Interviewer: What is the target, and what is the starting binder? I have these two sequences.

Target, a STAS/SEC14 domain-containing protein from Rhodospirillales, possibly one domain of a longer chain: MGISWKIHKAENLVSFSVFGQSSLLETVDALRDLATAPDFRSGMRRLYVCDDDLTAAPGLDSTQGAFVDVLGFQIAKMFDHPATAALVYRRDNTVAADRFANTARVCDEIYARDGKGPMDRKVFEDIEDAVAWLNLPPGFRPL
Starting binder, a nanobody of 113 residues: DVQLVESGGGLVQPGGSLRLSCAASESISSWNFVAWYRQGPGEQRELVAVIKGDSTKRYADSVKGRFTISRDNAKNMVYLLMSNLRPEDTAVYYCNRDLLAPWGQGTQVTVSS

A model of the two together, with the target as the first chain:
Amino acid sequence: MGISWKIHKAENLVSFSVFGQSSLLETVDALRDLATAPDFRSGMRRLYVCDDDLTAAPGLDSTQGAFVDVLGFQIAKMFDHPATAALVYRRDNTVAADRFANTARVCDEIYARDGKGPMDRKVFEDIEDAVAWLNLPPGFRPL
Amino acid sequence: DVQLVESGGGLVQPGGSLRLSCAASESISSWNFVAWYRQGPGEQRELVAVIKGDSTKRYADSVKGRFTISRDNAKNMVYLLMSNLRPEDTAVYYCNRDLLAPWGQGTQVTVSS
């Protein structure tokens, strides 16, 4: 499994751990489980923490094309605009960088058709910077 | 809410062709995307093909050049034309536009000599 999640109800936040090979349908299954969790709210903010070993699953490029089209649609449907997201990964992690940028682009195309601005997203290399940007207490442990 | 019904599956020899159909219970002209998925014996479900609202088509590497997704808005139908079929294409095929909704029953494709 290349993704897991945890709800932080008091902080209005869902955190994701993203690692290893990501399959599209494993990712969507995790989102489906999240969407049906009792504490999930569409207005929750997101924090993604990506491992250095993130790679594309065989048979489907996770950085472009169908992967990001399907994911972008599901994200735009599941979370309220502006769909706030903090993303933590090393700057040289090109798989993470391309996947999340292209998924956000798909979401933004959908938002623009509804007359809305782009996703509220920001990339960090240090998890504590993401925690601060989300106005969470220092030392908050998302995972 | 929206019902999608898959049909057109069957038994076919290697190298053969088959067209799958996905009938929608509502107009599809405004849909942002719809996709075909499949699940082989003992395998996880996987994406096969996507058609977007602007008619852009995307394919999994395993089916590029052999499968064609299309839609007919007047008939509220989505199709998967499968050519040069191989035993590894044996699976239950599903169409879906909202992966948070339940899957349909699918349609079985079996490729064997």

Designer: STAS domains are best known from bacterial regulatory proteins. Everything we discuss, structures and outcomes alike, is what a structure prediction model expects; none of it is measured, and real binding may differ. Residues are numbered straight along each chain, not by an antibody scheme.

Interviewer: What does the site look like?

Designer: It is mostly helical. Greasy target residues such as L24, V28, L31, V70, F73 and I110 mix with charged ones: D69 and E109 are negative, while R32, K77, R105 and R113 are positive. The starting nanobody has no reliable predicted placement there, so its contacts can't be listed.

Interviewer: Trial 1 combines N32R in CDR1, V50S in CDR2 and L99F in CDR3. Does the variant bind better or worse than the best design so far, which is the start?

Designer: The old N32, V50 and L99 have no dependable contacts to describe. The prediction is worse, so the start stays. The new side chains have no trustworthy placement either. V50S does trade a greasy side chain for a small polar one, a plausible cost at a greasy site, but three swaps came together and none can be singled out.

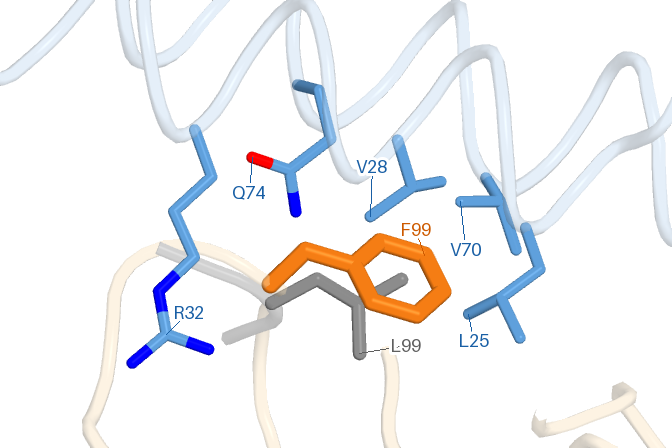
L99F in close-up, with the old side chain gray, the new one orange and the target's L25, V28, R32, V70 and Q74 blue. Each close-up shows one of several predicted models, with close polar atoms joined by dashes; only those that persist from model to model count as bonds in the text.

Interviewer: Trial 2 pairs S29F in CDR1 with D54E in CDR2, again on the start. Helps, hurts or neutral?

Designer: What S29 and D54 touch is still unknown. Predicted to hurt, so the start is kept. F29 and E54 aren't placed reliably. D54E keeps the negative charge and only lengthens the side chain, while S29F swaps a small polar group for a large aromatic one. No contact explains the result.

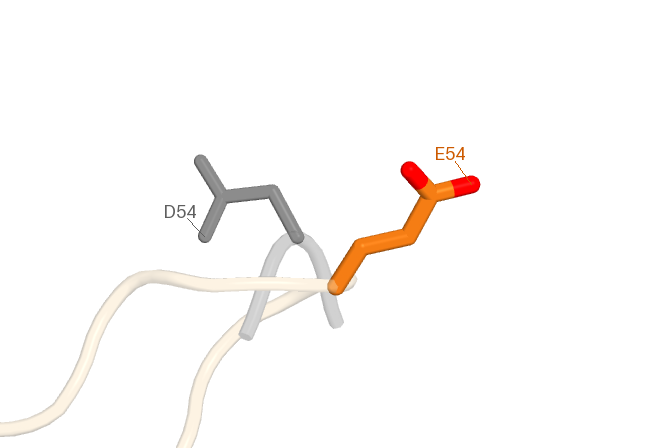
D54E in close-up, with no target residue near enough to be drawn.

Interviewer: Trial 3 puts three swaps into CDR3 of the start: R97A, L99R and L100S. Does that improve binding?

Designer: The old residues again have no reliable contacts. No, the predicted binding is worse, and the start remains the best design so far. The new loop isn't confidently placed. Two leucines give way to a charged and a polar residue, which probably suits greasy target residues poorly, though R97A may contribute too.

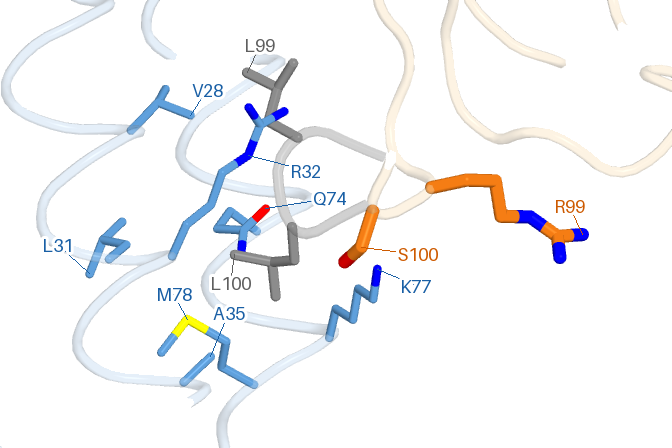
L99R and L100S in close-up, with the target's V28, L31, R32, A35, Q74, K77 and M78.

Interviewer: Trial 4 joins S29F in CDR1 to L99E in CDR3, on the start. Better or worse than the best design so far?

Designer: Neither S29 nor L99 has a contact we can rely on. Worse, the model predicts, and the start carries on. The placement of F29 and E99 is just as uncertain. L99E puts a negative charge where there was a greasy side chain, a likely handicap, but S29F changes at the same time.

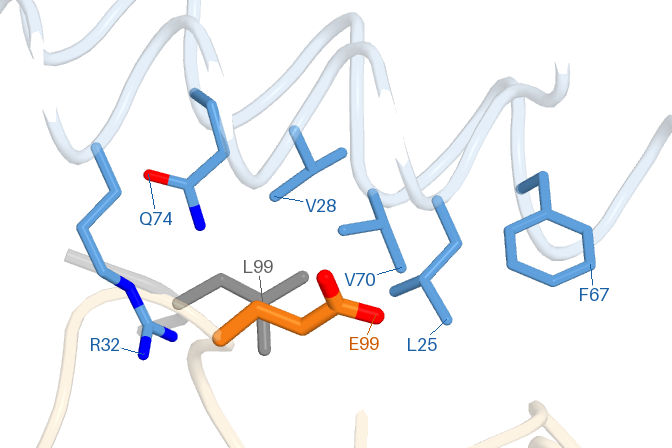
L99E in close-up, with the target's L25, V28, R32, F67, V70 and Q74.

Interviewer: Trial 5 is R97Y/D98S, both in CDR3 of the start. How do you rate it: helps, hurts or neutral?

Designer: R97 and D98 are charged, but their partners can't be named yet. It hurts, by prediction, and the start stays. Y97 and S98 have no reliable placement. The pair removes one positive and one negative charge, so a lost charge attraction is possible; the prediction can't say which swap matters.

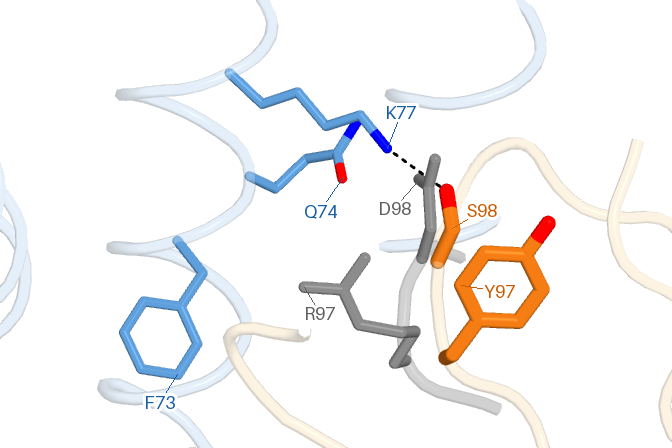
R97Y and D98S in close-up, with the target's F73, Q74 and K77.

Interviewer: Trial 6 makes three swaps in CDR1 of the start: S29F, N32P and F33V. Does it improve binding?

Designer: No contacts are known for the old S29, N32 or F33. Yes, the prediction is better, and this variant becomes the best design so far. P32 now rests against the target's F73 and I110, and V33 against F73, while F29 has no lasting contact. Compact, greasy side chains at 32 and 33 probably suit those greasy neighbors, but the three swaps aren't separated.

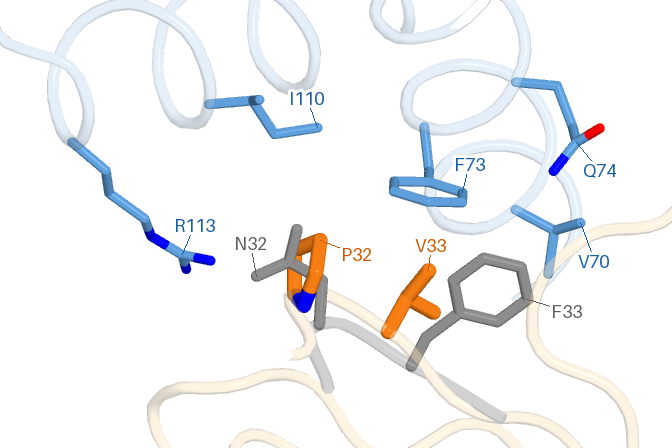
N32P and F33V in close-up, with the target's V70, F73, Q74, I110 and R113.

Interviewer: Trial 7 makes a single CDR3 swap on that new best, L100Y. Better or worse?

Designer: L100 lies against the target's R32. The variant is predicted to bind worse, so L100 stays. Y100 has no dependable placement. Tyrosine is bulkier than leucine and carries a polar hydroxyl, so it may simply fit this spot less well.

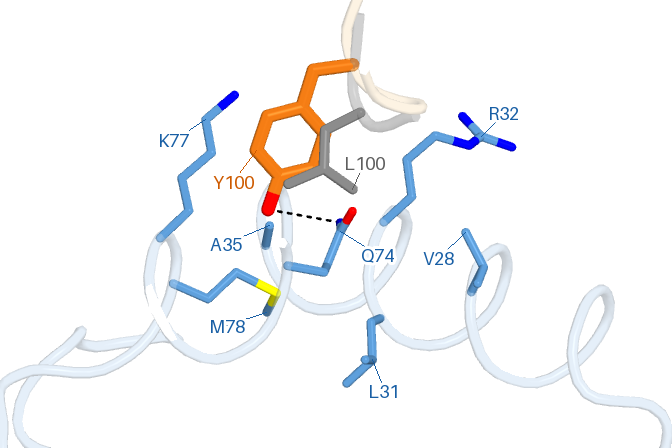
L100Y in close-up, with the target's V28, L31, R32, A35, Q74, K77 and M78.

Interviewer: Trial 8 combines V50F and G53T in CDR2 with L99F in CDR3. Helps, hurts or neutral?

Designer: V50 touches the target's A66, and G53 only grazes R113. L99 sits against V28 and V70, and its backbone hydrogen-bonds to R32 and Q74. The variant is predicted to hurt, and the trial 6 design is kept. None of the new residues is placed with confidence. Two larger aromatic rings may crowd the interface, though G53T could also play a part.

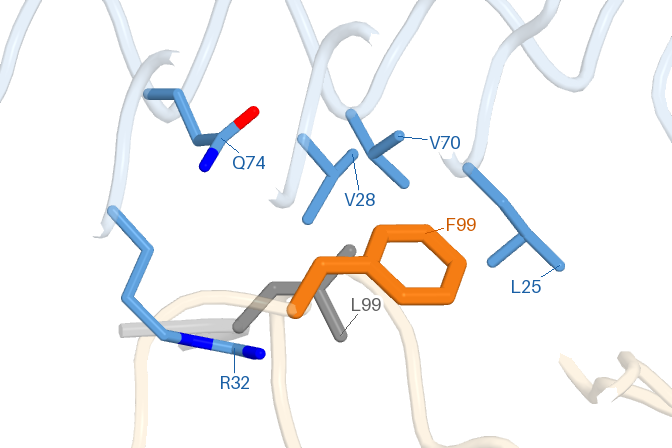
L99F in close-up, with the target's L25, V28, R32, V70 and Q74.

Interviewer: Trial 9 is G53L alone, in CDR2. Does it improve binding?

Designer: G53 has only a marginal contact with the target's R113. Yes, binding is predicted to improve, and L53 is carried forward. L53 itself still only brushes R113. Elsewhere, L100 gains contact with the target's L31, and K52 no longer sits near the like-charged R105. Easing that repulsion may help, but the contacts of L53 don't explain the gain.

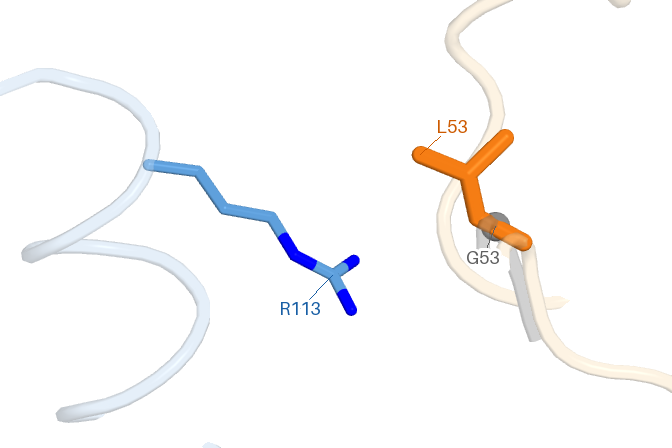
G53L in close-up, with the target's R113.

Interviewer: Trial 10 brings A35Y in CDR1, R58S in CDR2 and D98E in CDR3. Better or worse than the best design so far?

Designer: A35 makes slight contact with the target's V70. R58 lies along G65 and A66 and forms a salt bridge with D69; D98 touches K77 and forms a salt bridge with it. Far worse, according to the prediction, so the trial 9 design stays. The new side chains lack a reliable placement. R58S removes the positive charge that faced D69, a likely loss, but the other two swaps can't be excluded.

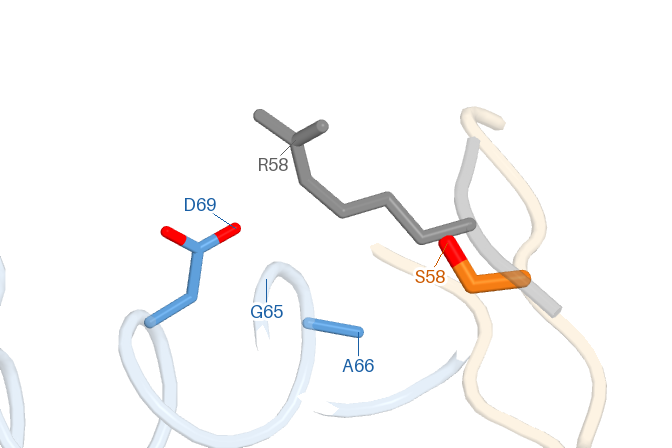
R58S in close-up, with the target's G65, A66 and D69.

Interviewer: Trial 11 pairs V33Q in CDR1 with D98N in CDR3. How does that rate?

Designer: V33 rests on the target's V70 and F73, and D98 keeps its contact and salt bridge with K77. It is predicted to hurt badly, and nothing is carried forward. Q33 and N98 aren't dependably placed. Glutamine is polar beside greasy residues, and asparagine has no charge to pair with K77. Either could be costly; the trial doesn't separate them.

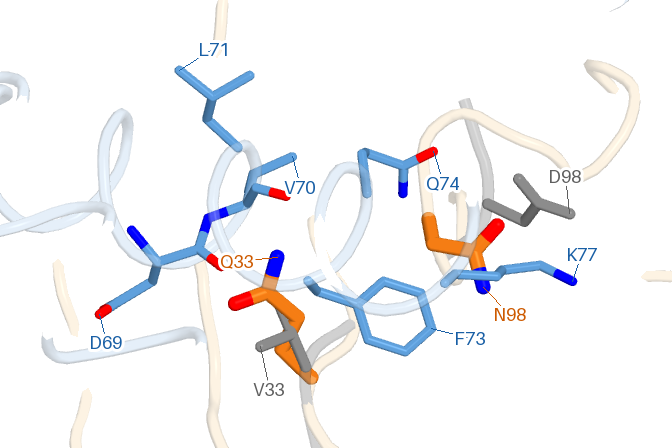
V33Q and D98N laid onto the earlier design's pose, with the target's D69, V70, L71, F73, Q74 and K77.

Interviewer: Trial 12 is L99P alone, in CDR3. Does it improve binding?

Designer: L99 touches the target's V28, V70 and Q74, and its backbone hydrogen-bonds to R32 and Q74. No, the predicted binding is far worse, and L99 stays. P99 has no reliable placement. Proline is smaller than leucine, so it probably covers less of the greasy surface. Here the loss belongs to one swap.

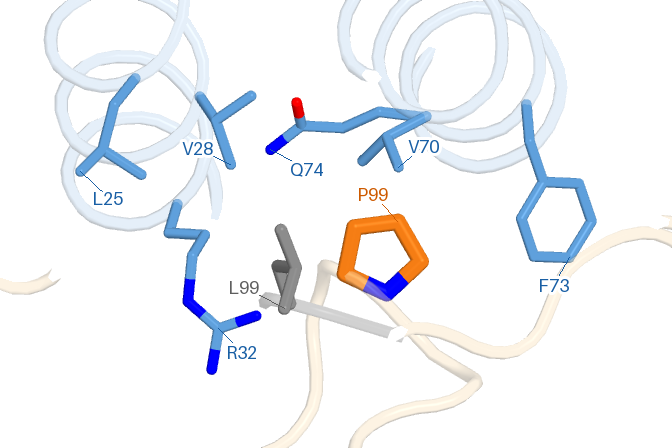
L99P in close-up, with the target's L25, V28, R32, V70, F73 and Q74.

Interviewer: Trial 13 changes CDR2 with K52Y/D54E. Better or worse than the best design so far?

Designer: K52 lies against the target's D69 and forms salt bridges with D69 and E109; D54 has no lasting contact. Better, by prediction, and both swaps are kept. Y52 hydrogen-bonds to D69 and also touches F73. E54 forms a salt bridge with R113, despite sitting near the like-charged E109. The binder shifts as well: F29 gains a backbone hydrogen bond to R113, Y37 reaches L24 and V50 reaches V70, while V33 loses V70, R45 loses L25 and R58 loses G65. Glutamate's extra length may help it reach R113, but the gain belongs to the pair.

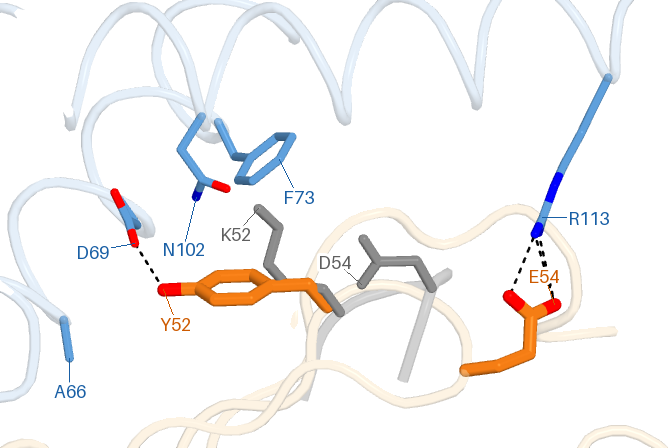
K52Y and D54E, with the old binder laid onto the new pose, beside the target's A66, D69, F73, N102 and R113.

Interviewer: Trial 14 joins W31F in CDR1 to L99Y in CDR3. Helps, hurts or neutral?

Designer: W31 just reaches the target's I110. L99 touches L24, V28, V70 and Q74, with a backbone hydrogen bond to Q74. The pair is predicted to hurt strongly, so the trial 13 design stays. F31 and Y99 have no trustworthy placement. Tyrosine brings bulk and a polar hydroxyl among mostly greasy neighbors, a plausible cause, though W31F isn't ruled out.

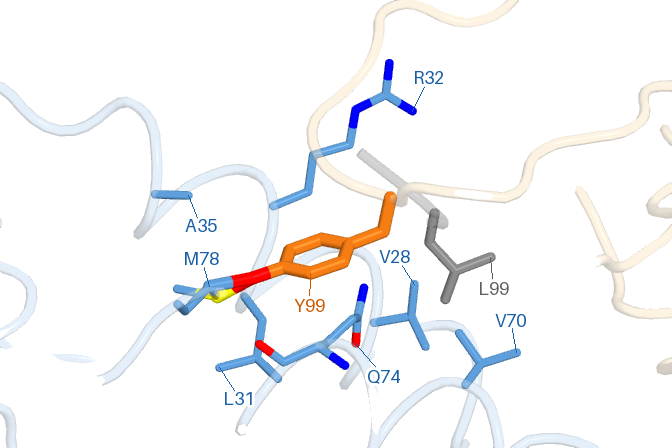
L99Y in close-up, with the target's V28, L31, R32, A35, V70, Q74 and M78.

Interviewer: Trial 15 combines F29S in CDR1, R58A in CDR2 and L99K in CDR3. Does it improve binding?

Designer: F29 lies against the target's R113 and hydrogen-bonds to it through its backbone. R58 touches A66 and forms a salt bridge with D61, though it also sits near the like-charged R99. L99 has the same contacts as in trial 14. No, the predicted binding is far worse, and none of the swaps is kept. The new residues have no firm placement. L99K brings charge to a greasy spot and R58A gives up a charge partner for D61; either may matter, as may F29S.

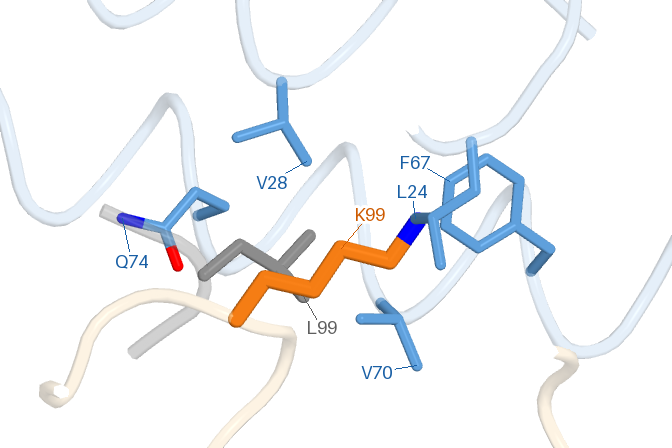
L99K laid onto the earlier design's pose, with the target's L24, V28, F67, V70 and Q74.

Interviewer: Trial 16 is Y52M alone, in CDR2. Better or worse than the best design so far?

Designer: Y52 hydrogen-bonds to the target's D69 and touches D69 and F73. Better, the model predicts, so M52 replaces it. M52 touches D69 and V106. The hydrogen bond from Y52 goes, L53 loses I110, and the K64 side chain loses its hydrogen bond to the backbone of the target's D61. Methionine's greasy side chain may suit V106, but the contacts only partly explain a gain that comes with such losses.

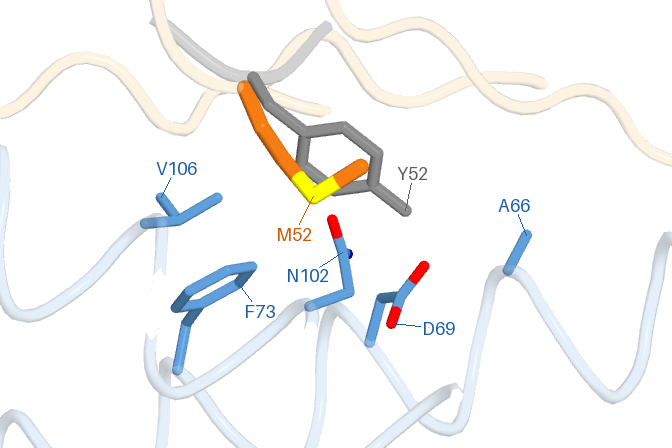
Y52M in close-up, with the target's A66, D69, F73, N102 and V106.

Interviewer: Which design is the overall best?

Designer: The trial 16 variant. It carries S29F, N32P, F33V, K52M, G53L and D54E relative to the start, and is predicted to bind far better, with a confidently modelled interface.

Final binder: DVQLVESGGGLVQPGGSLRLSCAASESIFSWPVVAWYRQGPGEQRELVAVIMLESTKRYADSVKGRFTISRDNAKNMVYLLMSNLRPEDTAVYYCNRDLLAPWGQGTQVTVSS

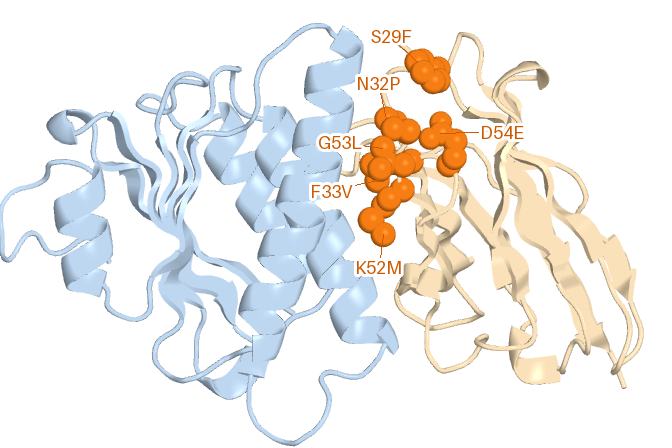
The whole final complex, with the target pale blue, the binder pale orange and the side chains that differ from the start as orange spheres.

Interviewer: What does this target want from a binder?

Designer: The predictions favor a greasy core with charges matched around it. In CDR3, they favor leucine at 99, against the target's V28 and Q74. Aromatic, charged and proline replacements all lose there, though only proline is tested alone. Leucine also suits 100, against L31 and R32: tyrosine loses alone, and serine loses in company.

Interviewer: And the charges?

Designer: Keep D98 for K77 and R58 for D69. Every variant that changes either one is predicted to lose, but always alongside other swaps, so that advice is tentative. Even D98E, which keeps the charge, sits in a losing trio. E54 pairs with R113 in the final model, though its benefit isn't isolated from K52Y.

Interviewer: What about the rest of CDR1 and CDR2?

Designer: At 32 and 33, compact greasy residues are favored: P32 meets I110 and V33 meets F73. Both arrive together with F29, so credit is shared, and polar or charged replacements there appear only in losing combinations. At 52, methionine beats tyrosine in a direct comparison, so a hydrogen bond to D69 isn't essential. At 53, leucine beats glycine, and in the final model it touches V106 and E109. V50 is worth keeping against V70, as serine and phenylalanine both appear in losing combinations. Above all, avoid putting charge or extra bulk at 99, or leaving K77 and D69 without opposite charges.